# Side-chain choices for a minibinder against a bacterial thioesterase

A phenylalanine projecting from a helix, within reach of both a strand and a helix of the binder, is the most distinctive residue at this site on a bacterial thioesterase. Nearby lie an exposed strand edge and a surface formed by loops. The binder was a 94-residue miniprotein. All structures and binding outcomes here came from computation rather than experiment.

Target sequence: MTGQVFTVQRRVRFADCDAAGIVFFPRYFEMLNGVVEDWFAGPLEASFRELHVERHVSVPTAAVEARFIAPSRLEDELTFELTVTKLGGASCGLRHRISAGGELRFEATQTIVYVGASLKPEPWPEALRARIAPFVETAP

Starting binder sequence: SGVPRPRVRTRPIPNGVVTVMVVTFEVDGREYRLRIRIEVRYNDQGKLEIEVRVNFLTDDPDEALAALLRFFRRYPNVTSIPERLRRFIRFLLQ

Predicted starting complex, target first:
């Protein structure tokens, strides 16, 4: 595999946890949305402000498969890794892995869709598509 | 009518349970179904595992997602869906 991996570090905070100090599993999805937003703002050069506010487009989720493998605890340092499994005409498959100290805690696949101001799927703009392509797991 | 109809079913599986929620909604004369499946089980080592799957029950999920966006634009204050489920669905639409 020769594709780029987008990596983010994030510490587990009190608000992420249940009373036992263990991450409440739905919080992982909120964290993933943050990672995707960071990916768009950084390497993709298409911040959510630009997309949603200026262009009235969005990248909503059509499907998710997620596995909670091991608990994460308050103040754990999580490493998030994002790659692209498939780049379609209007859609994009994402792979997420979350680890701490090398131990896998959570993994997911997610399909996002580029939805234009018409509230319909639209082809990825060419510039945006070109910036997504380097993250495809199966390199040319 | 466009009134969403959530259905929830929980059933036992080896060492755990599966909950499946199917939210049916109608927009522009067509019916759509969003499925949320949550499996909670203990594995062979006694450790808790959770698996979550979210998908539309259709061969055209991109169109179904677009329909869901149109649905919430048309019915921004829908109350037939429990608040936590509604927030989760809106969360997917970011």

In the starting model, Ile50, Val52 and Val54 on the binder's fourth strand made backbone hydrogen bonds with target Phe68, Ala66 and Val64, respectively. The binder's first helix lay against the loop surface, and its second helix met the projecting phenylalanine, target Phe29. Each substitution below was made in the binder and compared with the baseline, meaning the best design up to that point.

## 1. V52I

V52I, within the binder's pairing strand, was predicted to disfavor binding. Val52 packed against target Phe29 and shared a backbone hydrogen bond with target Ala66. Isoleucine kept both and also reached target Phe25. Its extra carbon may have fitted awkwardly, although the contacts alone did not explain the decline. The starting design remained the baseline.

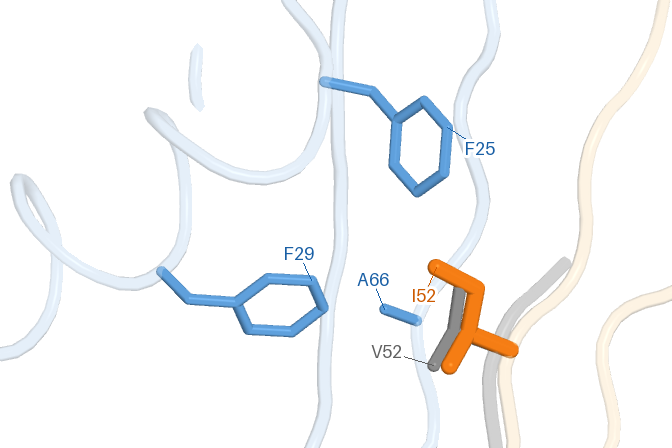
V52I is shown with the old side chain in gray, the new one in orange, and target Phe25, Phe29 and Ala66 in blue. Dashes in these pictures mark polar contacts in a single prediction; the discussion ignores those that don't recur across predictions.

## 2. E49A

For this binder, E49A was modelled as binding-neutral. Glu49, on the fourth strand, only grazed target Phe68, and alanine did the same. The long acidic side chain apparently contributed little to the interface. The substitution was not carried forward.

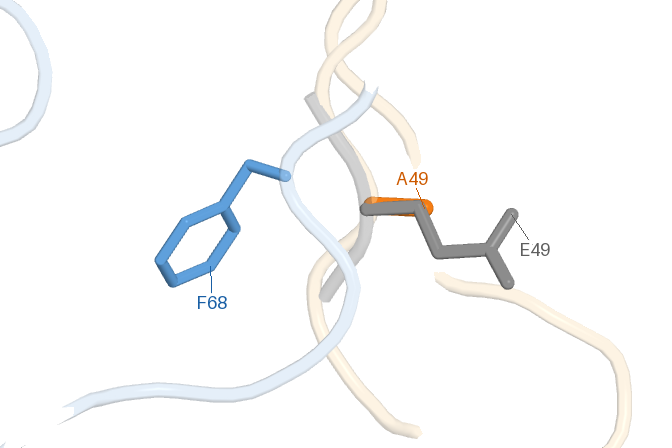
E49A is shown beside target Phe68.

## 3. L92N

The L92N variant's predicted affinity for the target decreased sharply. Leu92, on the binder's second helix, rested against target Thr61 and formed a backbone hydrogen bond with it. With asparagine there, the binder could not be placed reliably on the target. Asparagine is close to leucine in size, but its amide is costly to bury without hydrogen-bond partners, so lost hydrophobic packing was a plausible cause. Leu92 stayed.

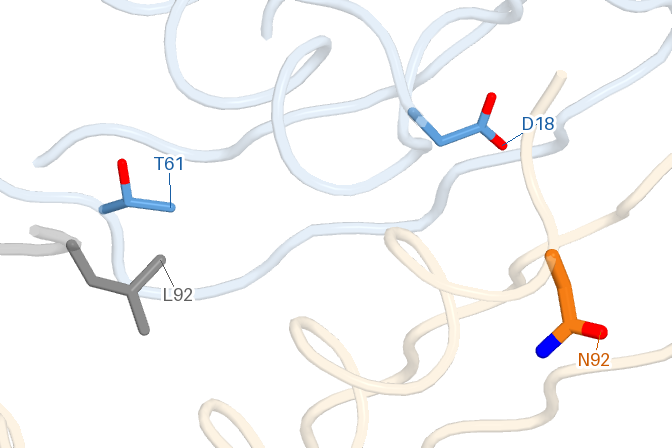
L92N is overlaid on the baseline's pose, with target Asp18 and Thr61.

## 4. I38L

I38L appeared inconsequential for predicted binding. Ile38, on the binder's third strand, had no consistent contact with the target, whereas leucine reached target Phe25. Moving the side-chain branch outward thus added a hydrophobic contact without any clear benefit, and the baseline was unchanged.

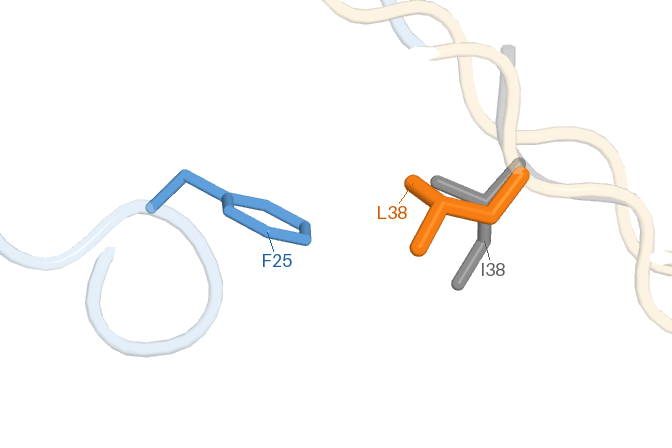
I38L is shown with target Phe25.

## 5. L92S

Incorporating L92S was expected to reduce affinity greatly. Leucine had packed against target Thr61, but the serine variant gave no trustworthy bound arrangement from which to read new contacts. Serine is small and polar. Together with the asparagine result, this suggested that the second helix relied on a nonpolar side chain here to seat itself. Leu92 was retained.

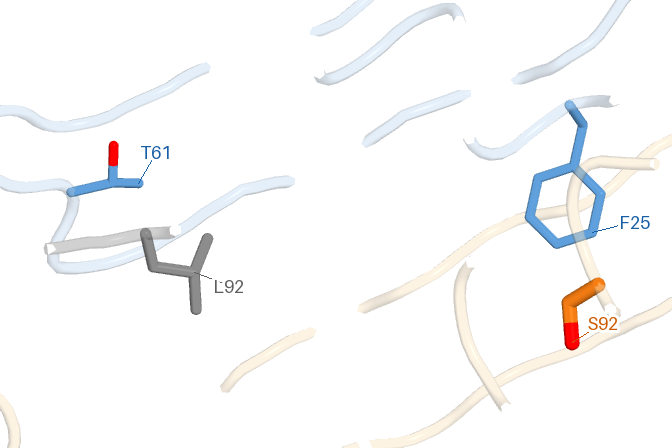
L92S is overlaid on the baseline's pose, with target Phe25 and Thr61.

## 6. V52Y

Within the binder's contact region, V52Y was computed to disfavor binding. Tyrosine preserved valine's packing against target Phe29 and the backbone bond to target Ala66, and added target Phe25. An aromatic ring can pack well among phenylalanines, but a paired strand has little freedom to shift and make room, which may have been the difficulty. The baseline kept valine.

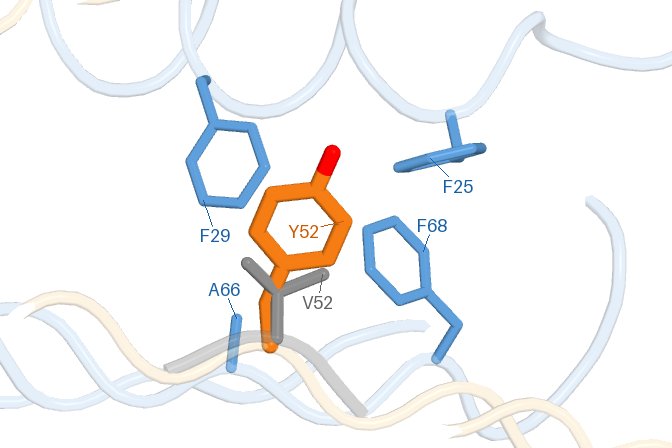
V52Y is shown among target Phe25, Phe29, Ala66 and Phe68.

## 7. N55Y

For this binder, N55Y was predicted to be binding-neutral. Asn55, on the fourth strand, made only glancing contact with target Ala62 and Ala63, and the larger tyrosine engaged them no further. Elsewhere, binder Asp62 lost its contact with target Pro121 at no evident cost. The substitution was set aside.

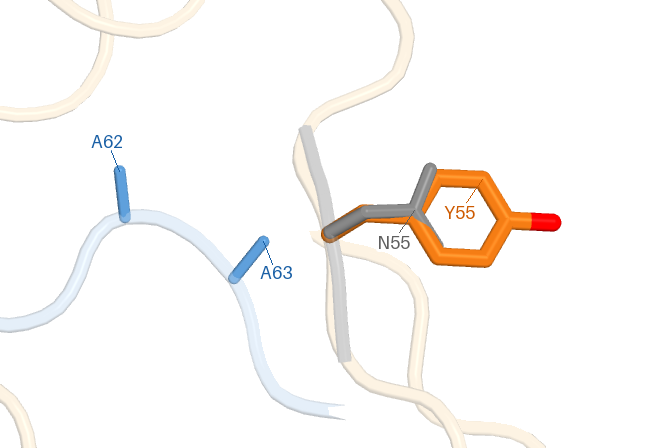
N55Y is shown near target Ala62 and Ala63.

## 8. V52H

The V52H variant's computed affinity decreased. Histidine held on to target Phe29 and the backbone bond with target Ala66 while picking up target Phe25, and binder Leu69 gained a contact with target Pro60. Isoleucine, tyrosine and histidine differ widely in polarity, so shape seemed a likelier shared problem than polarity alone. Val52 stayed in the baseline.

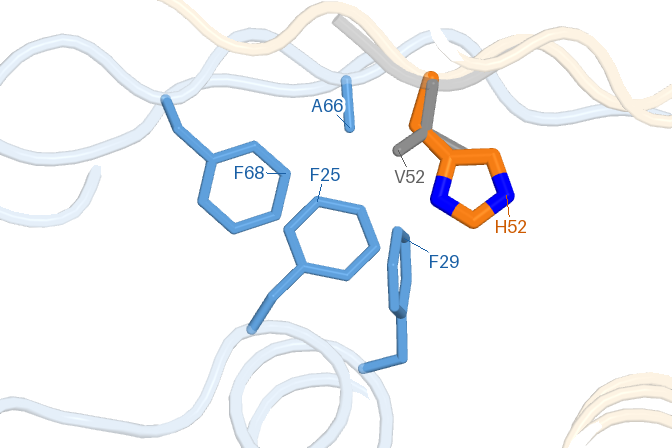
V52H is shown with target Phe25, Phe29, Ala66 and Phe68.

## 9. V54P

V54P appeared severely detrimental to predicted binding. Val54 both packed against target Val64 and paired with its backbone, whereas the proline variant had no dependable placement on the target. Proline lacks a backbone amide hydrogen, and its ring restricts the chain's geometry, so it probably disrupted the strand pairing. It was not kept.

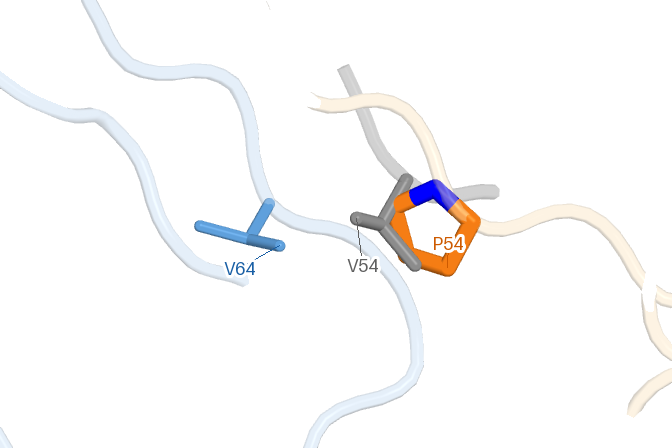
V54P is shown beside target Val64.

## 10. F91L

Incorporating F91L was predicted to boost affinity. Phe91, on the binder's second helix, lay against target Phe29, Glu30 and Asn33, with its backbone hydrogen-bonded to that asparagine. Leucine kept only the packing against target Glu30 and the hydrogen bond, and binder Asp62 lost contact with target Pro121. The smaller side chain may have let the helices sit together more comfortably, though the contacts offered no direct explanation. This variant became the baseline.

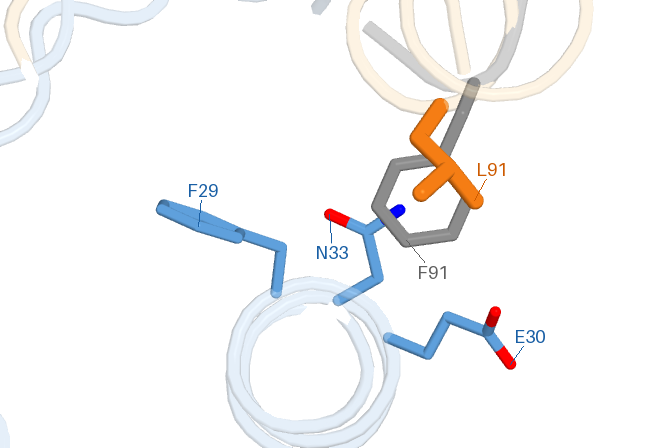
F91L is shown against target Phe29, Glu30 and Asn33.

## 11. F88L

F88L, within the binder's second helix, disfavored binding in the model. Phe88 packed against target Phe29, while leucine made no lasting contact with the target. The shorter side chain probably could not span the gap, a loss that may have mattered more because binder position 91 no longer touched that ring either. The baseline kept Phe88.

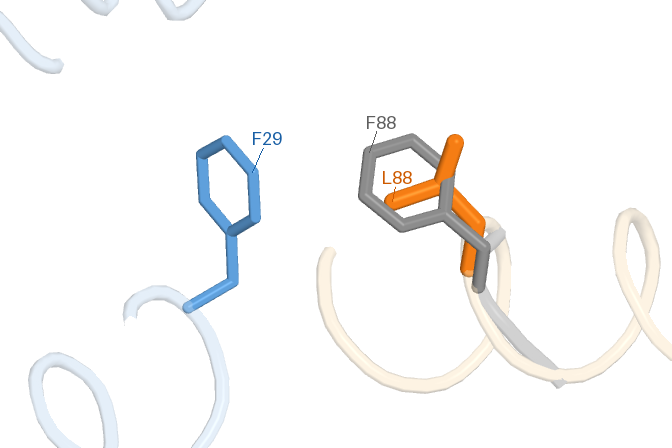
F88L is shown with target Phe29.

## 12. V54W

For this binder, V54W was predicted to hinder binding. Tryptophan retained the backbone bond to target Val64 but gave up valine's packing against it, instead touching target Ala63 and hydrogen-bonding to the backbone of target Thr61 and Ala62. Binder Val52, Asp62 and Leu91 also gained contacts with target Phe25, Pro121 and Phe29, respectively. These additions apparently did not make up for losing a compact valine-to-valine fit, and Val54 stayed.

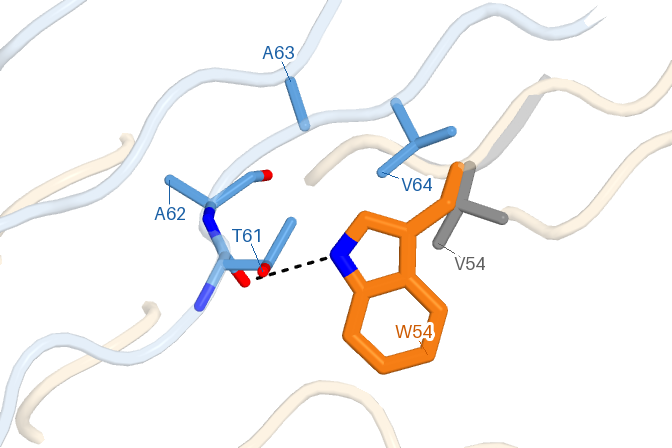
V54W is shown alongside target Thr61, Ala62, Ala63 and Val64.

## 13. V52L

The V52L variant's predicted affinity was maintained. In this baseline, Val52 touched target Phe29 and Phe68. Leucine packed against target Phe25, Phe29 and Ala66 with the backbone bond intact, and binder Asp62 regained target Pro121.

Leucine is flexible and branches farther from the backbone than isoleucine, which may have let it fit where isoleucine and the rings fared worse. Those were tested before F91L, however, so the comparison was imperfect. The baseline did not change.

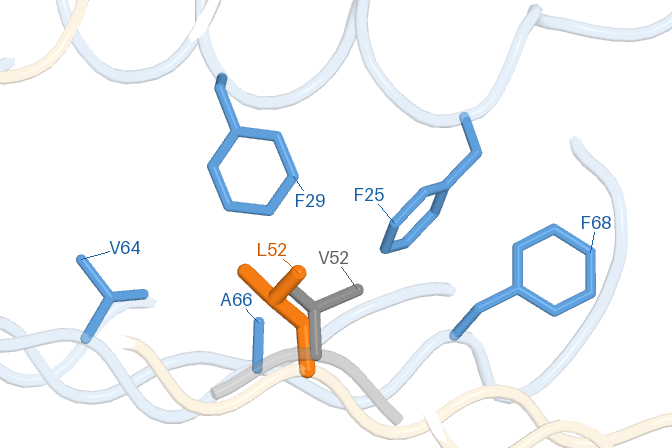
V52L is shown among target Phe25, Phe29, Val64, Ala66 and Phe68.

## 14. R73I

R73I appeared inconsequential for modelled binding. Arg73, on the binder's first helix, leaned on target Leu119, and isoleucine did likewise, while binder Asp62 picked up target Pro121. Arginine's aliphatic stem can pack much as a hydrophobic residue does, which might explain why its charge was dispensable here. Arg73 was retained.

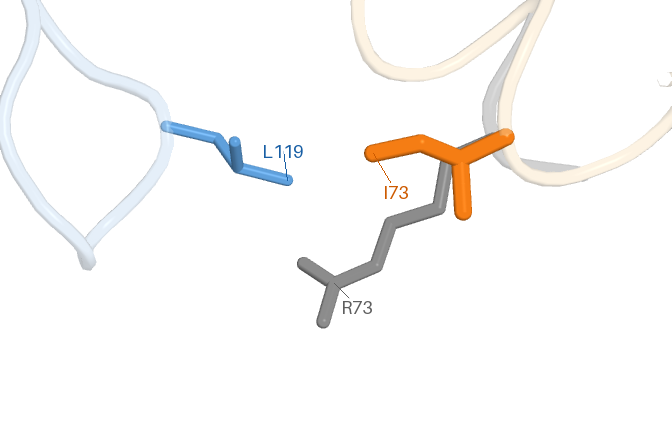
R73I is shown next to target Leu119.

## 15. I38R

Incorporating I38R was not expected to alter affinity. Neither isoleucine nor arginine made a persistent target contact from this third-strand position, although binder Asp62 again reached target Pro121. With both leucine and arginine tolerated, position 38 seemed peripheral to the interface. The substitution was not adopted.

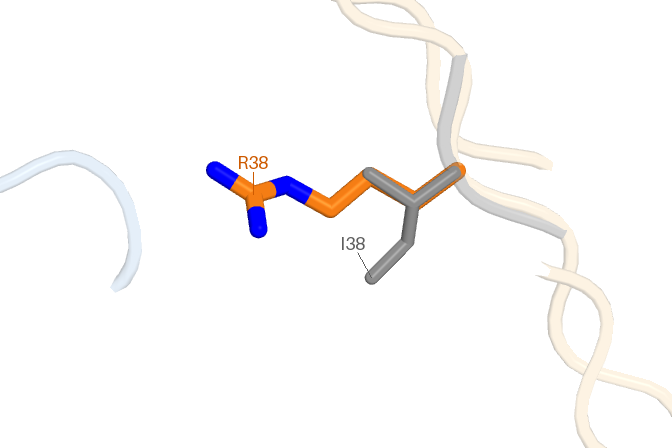
I38R is shown with no target residue near enough to be drawn.

## 16. L69F

L69F, on the binding face of the first helix, was predicted to disfavor binding. Leu69 packed against target Val115. Phenylalanine left that partner for target Ser58, Pro60 and Leu119, and binder Ile38 gained a contact with target Phe25. The rigid ring may have been too bulky for the helix to lie well against the target's loops. Leu69 stayed.

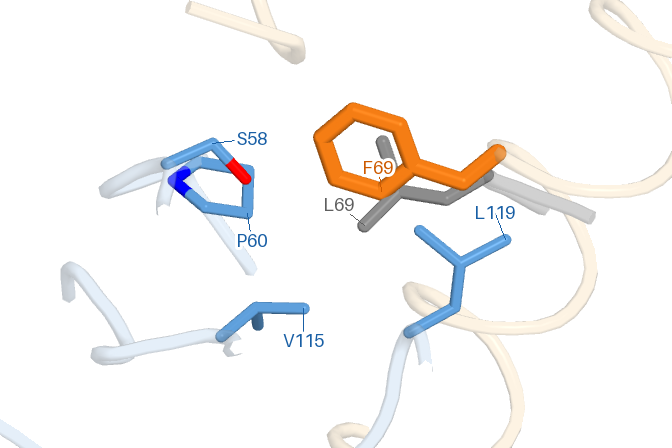
L69F is shown with target Ser58, Pro60, Val115 and Leu119.

## 17. L65A

For this binder, L65A was computed to help binding. Leu65, on the first helix, contacted target Pro60, Thr61, Ala62 and Val113, of which alanine kept only Pro60 and Ala62. Neighboring binder Ala66, however, now packed against target Val115, Lys120 and Pro121. Binder Arg73 lost its contact with target Leu119, and binder Gln94 lost a hydrogen bond to target Asn33.

A reasonable inference was that leucine had propped the helix away from the loop surface, and alanine let it settle. L65A joined F91L in the baseline.

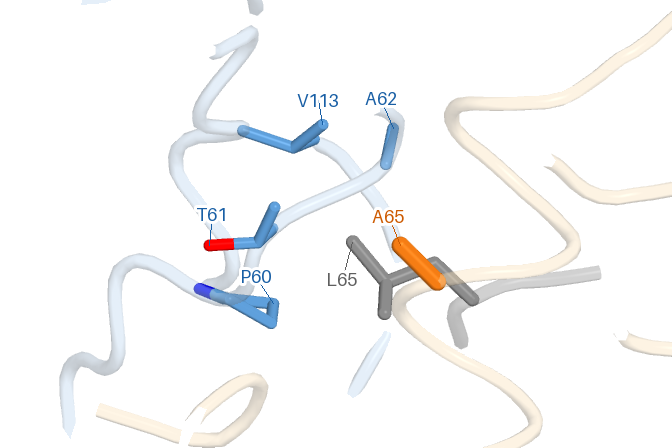
L65A is shown against target Pro60, Thr61, Ala62 and Val113.

## 18. L91Y

The L91Y variant's modelled affinity was essentially unchanged. Tyrosine kept leucine's packing against target Glu30 and its backbone hydrogen bond to target Asn33. It added packing against target Phe29 and a hydrogen bond to target Glu30, while binder Asp62 touched target Pro121 again. An exposed hydrogen bond competes with water, which may be why this one brought no clear gain. The baseline kept Leu91.

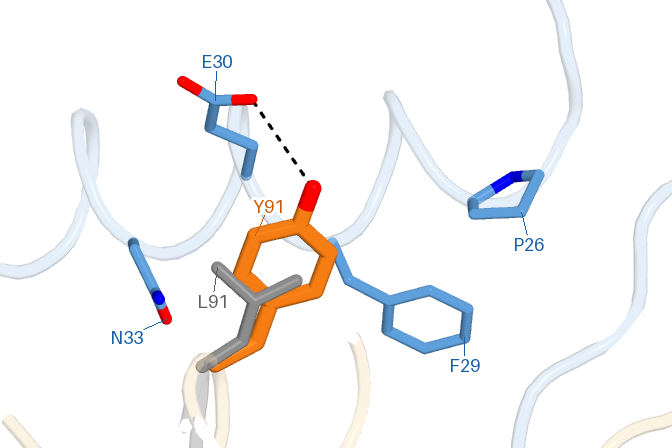
L91Y is shown with target Pro26, Phe29, Glu30 and Asn33.

## 19. D62E

D62E appeared to make little difference to predicted binding. Asp62, on the binder's first helix, packed against target Val113. Glutamate, longer by a methylene, kept that contact, reached target Ser91 and Pro121, and hydrogen-bonded to the serine. The cost of ordering a more flexible side chain may have offset these gains. The substitution was not carried forward.

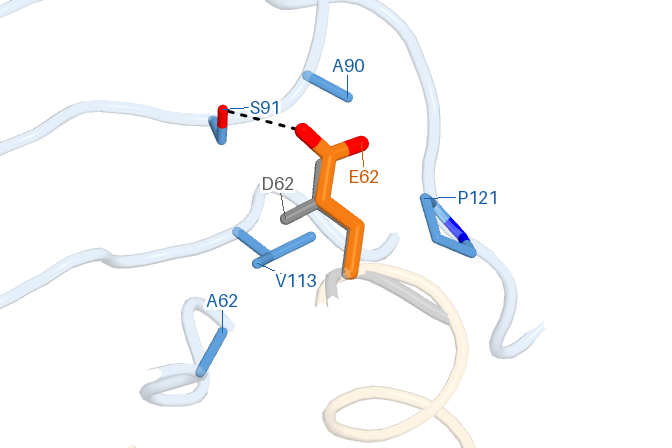
D62E is shown near target Ala62, Ala90, Ser91, Val113 and Pro121.

## The resulting design

The best design in the series carried F91L and L65A, and its predicted binding was far better than that of the starting design.

Final binder sequence: SGVPRPRVRTRPIPNGVVTVMVVTFEVDGREYRLRIRIEVRYNDQGKLEIEVRVNFLTDDPDEAAAALLRFFRRYPNVTSIPERLRRFIRLLLQ

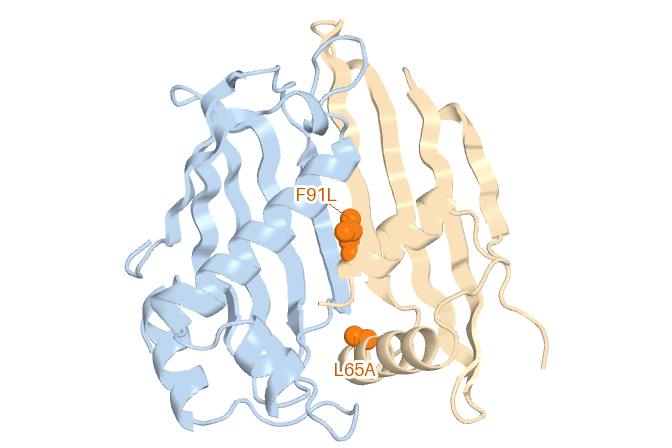
The whole final complex is shown with the target in pale blue, the binder in pale orange, and the substituted binder side chains Ala65 and Leu91 as orange spheres.

## What this target wants from a binder

The predictions favored an intact strand paired with the target's exposed edge, with binder Ile50, Val52 and Val54 supplying backbone hydrogen bonds and aliphatic packing. Position 52 suited valine or leucine, while isoleucine, tyrosine and histidine fared worse. Position 54 favored valine over tryptophan and, by a wide margin, over proline. Binder Arg53 formed a salt bridge with target Glu65, though neither it nor Ile50 was varied.

On the binder's second helix, the models favored Leu92 against target Thr61 and strongly disfavored both polar replacements. They also preferred phenylalanine to leucine at position 88, where the ring reached target Phe29. At binder position 91, leucine did better than phenylalanine, and tyrosine matched leucine in a later baseline.

On the binder's first helix, the predictions favored restraint in size: alanine over leucine at position 65, with Ala66 lying against the target's loop, and leucine over phenylalanine at position 69. Binder positions 38, 49, 55, 62 and 73 tolerated the substitutions tried. Overall, predicted binding was best served by preserving the strand pairing and hydrophobic anchors while avoiding excess bulk, even when a larger side chain offered additional contacts.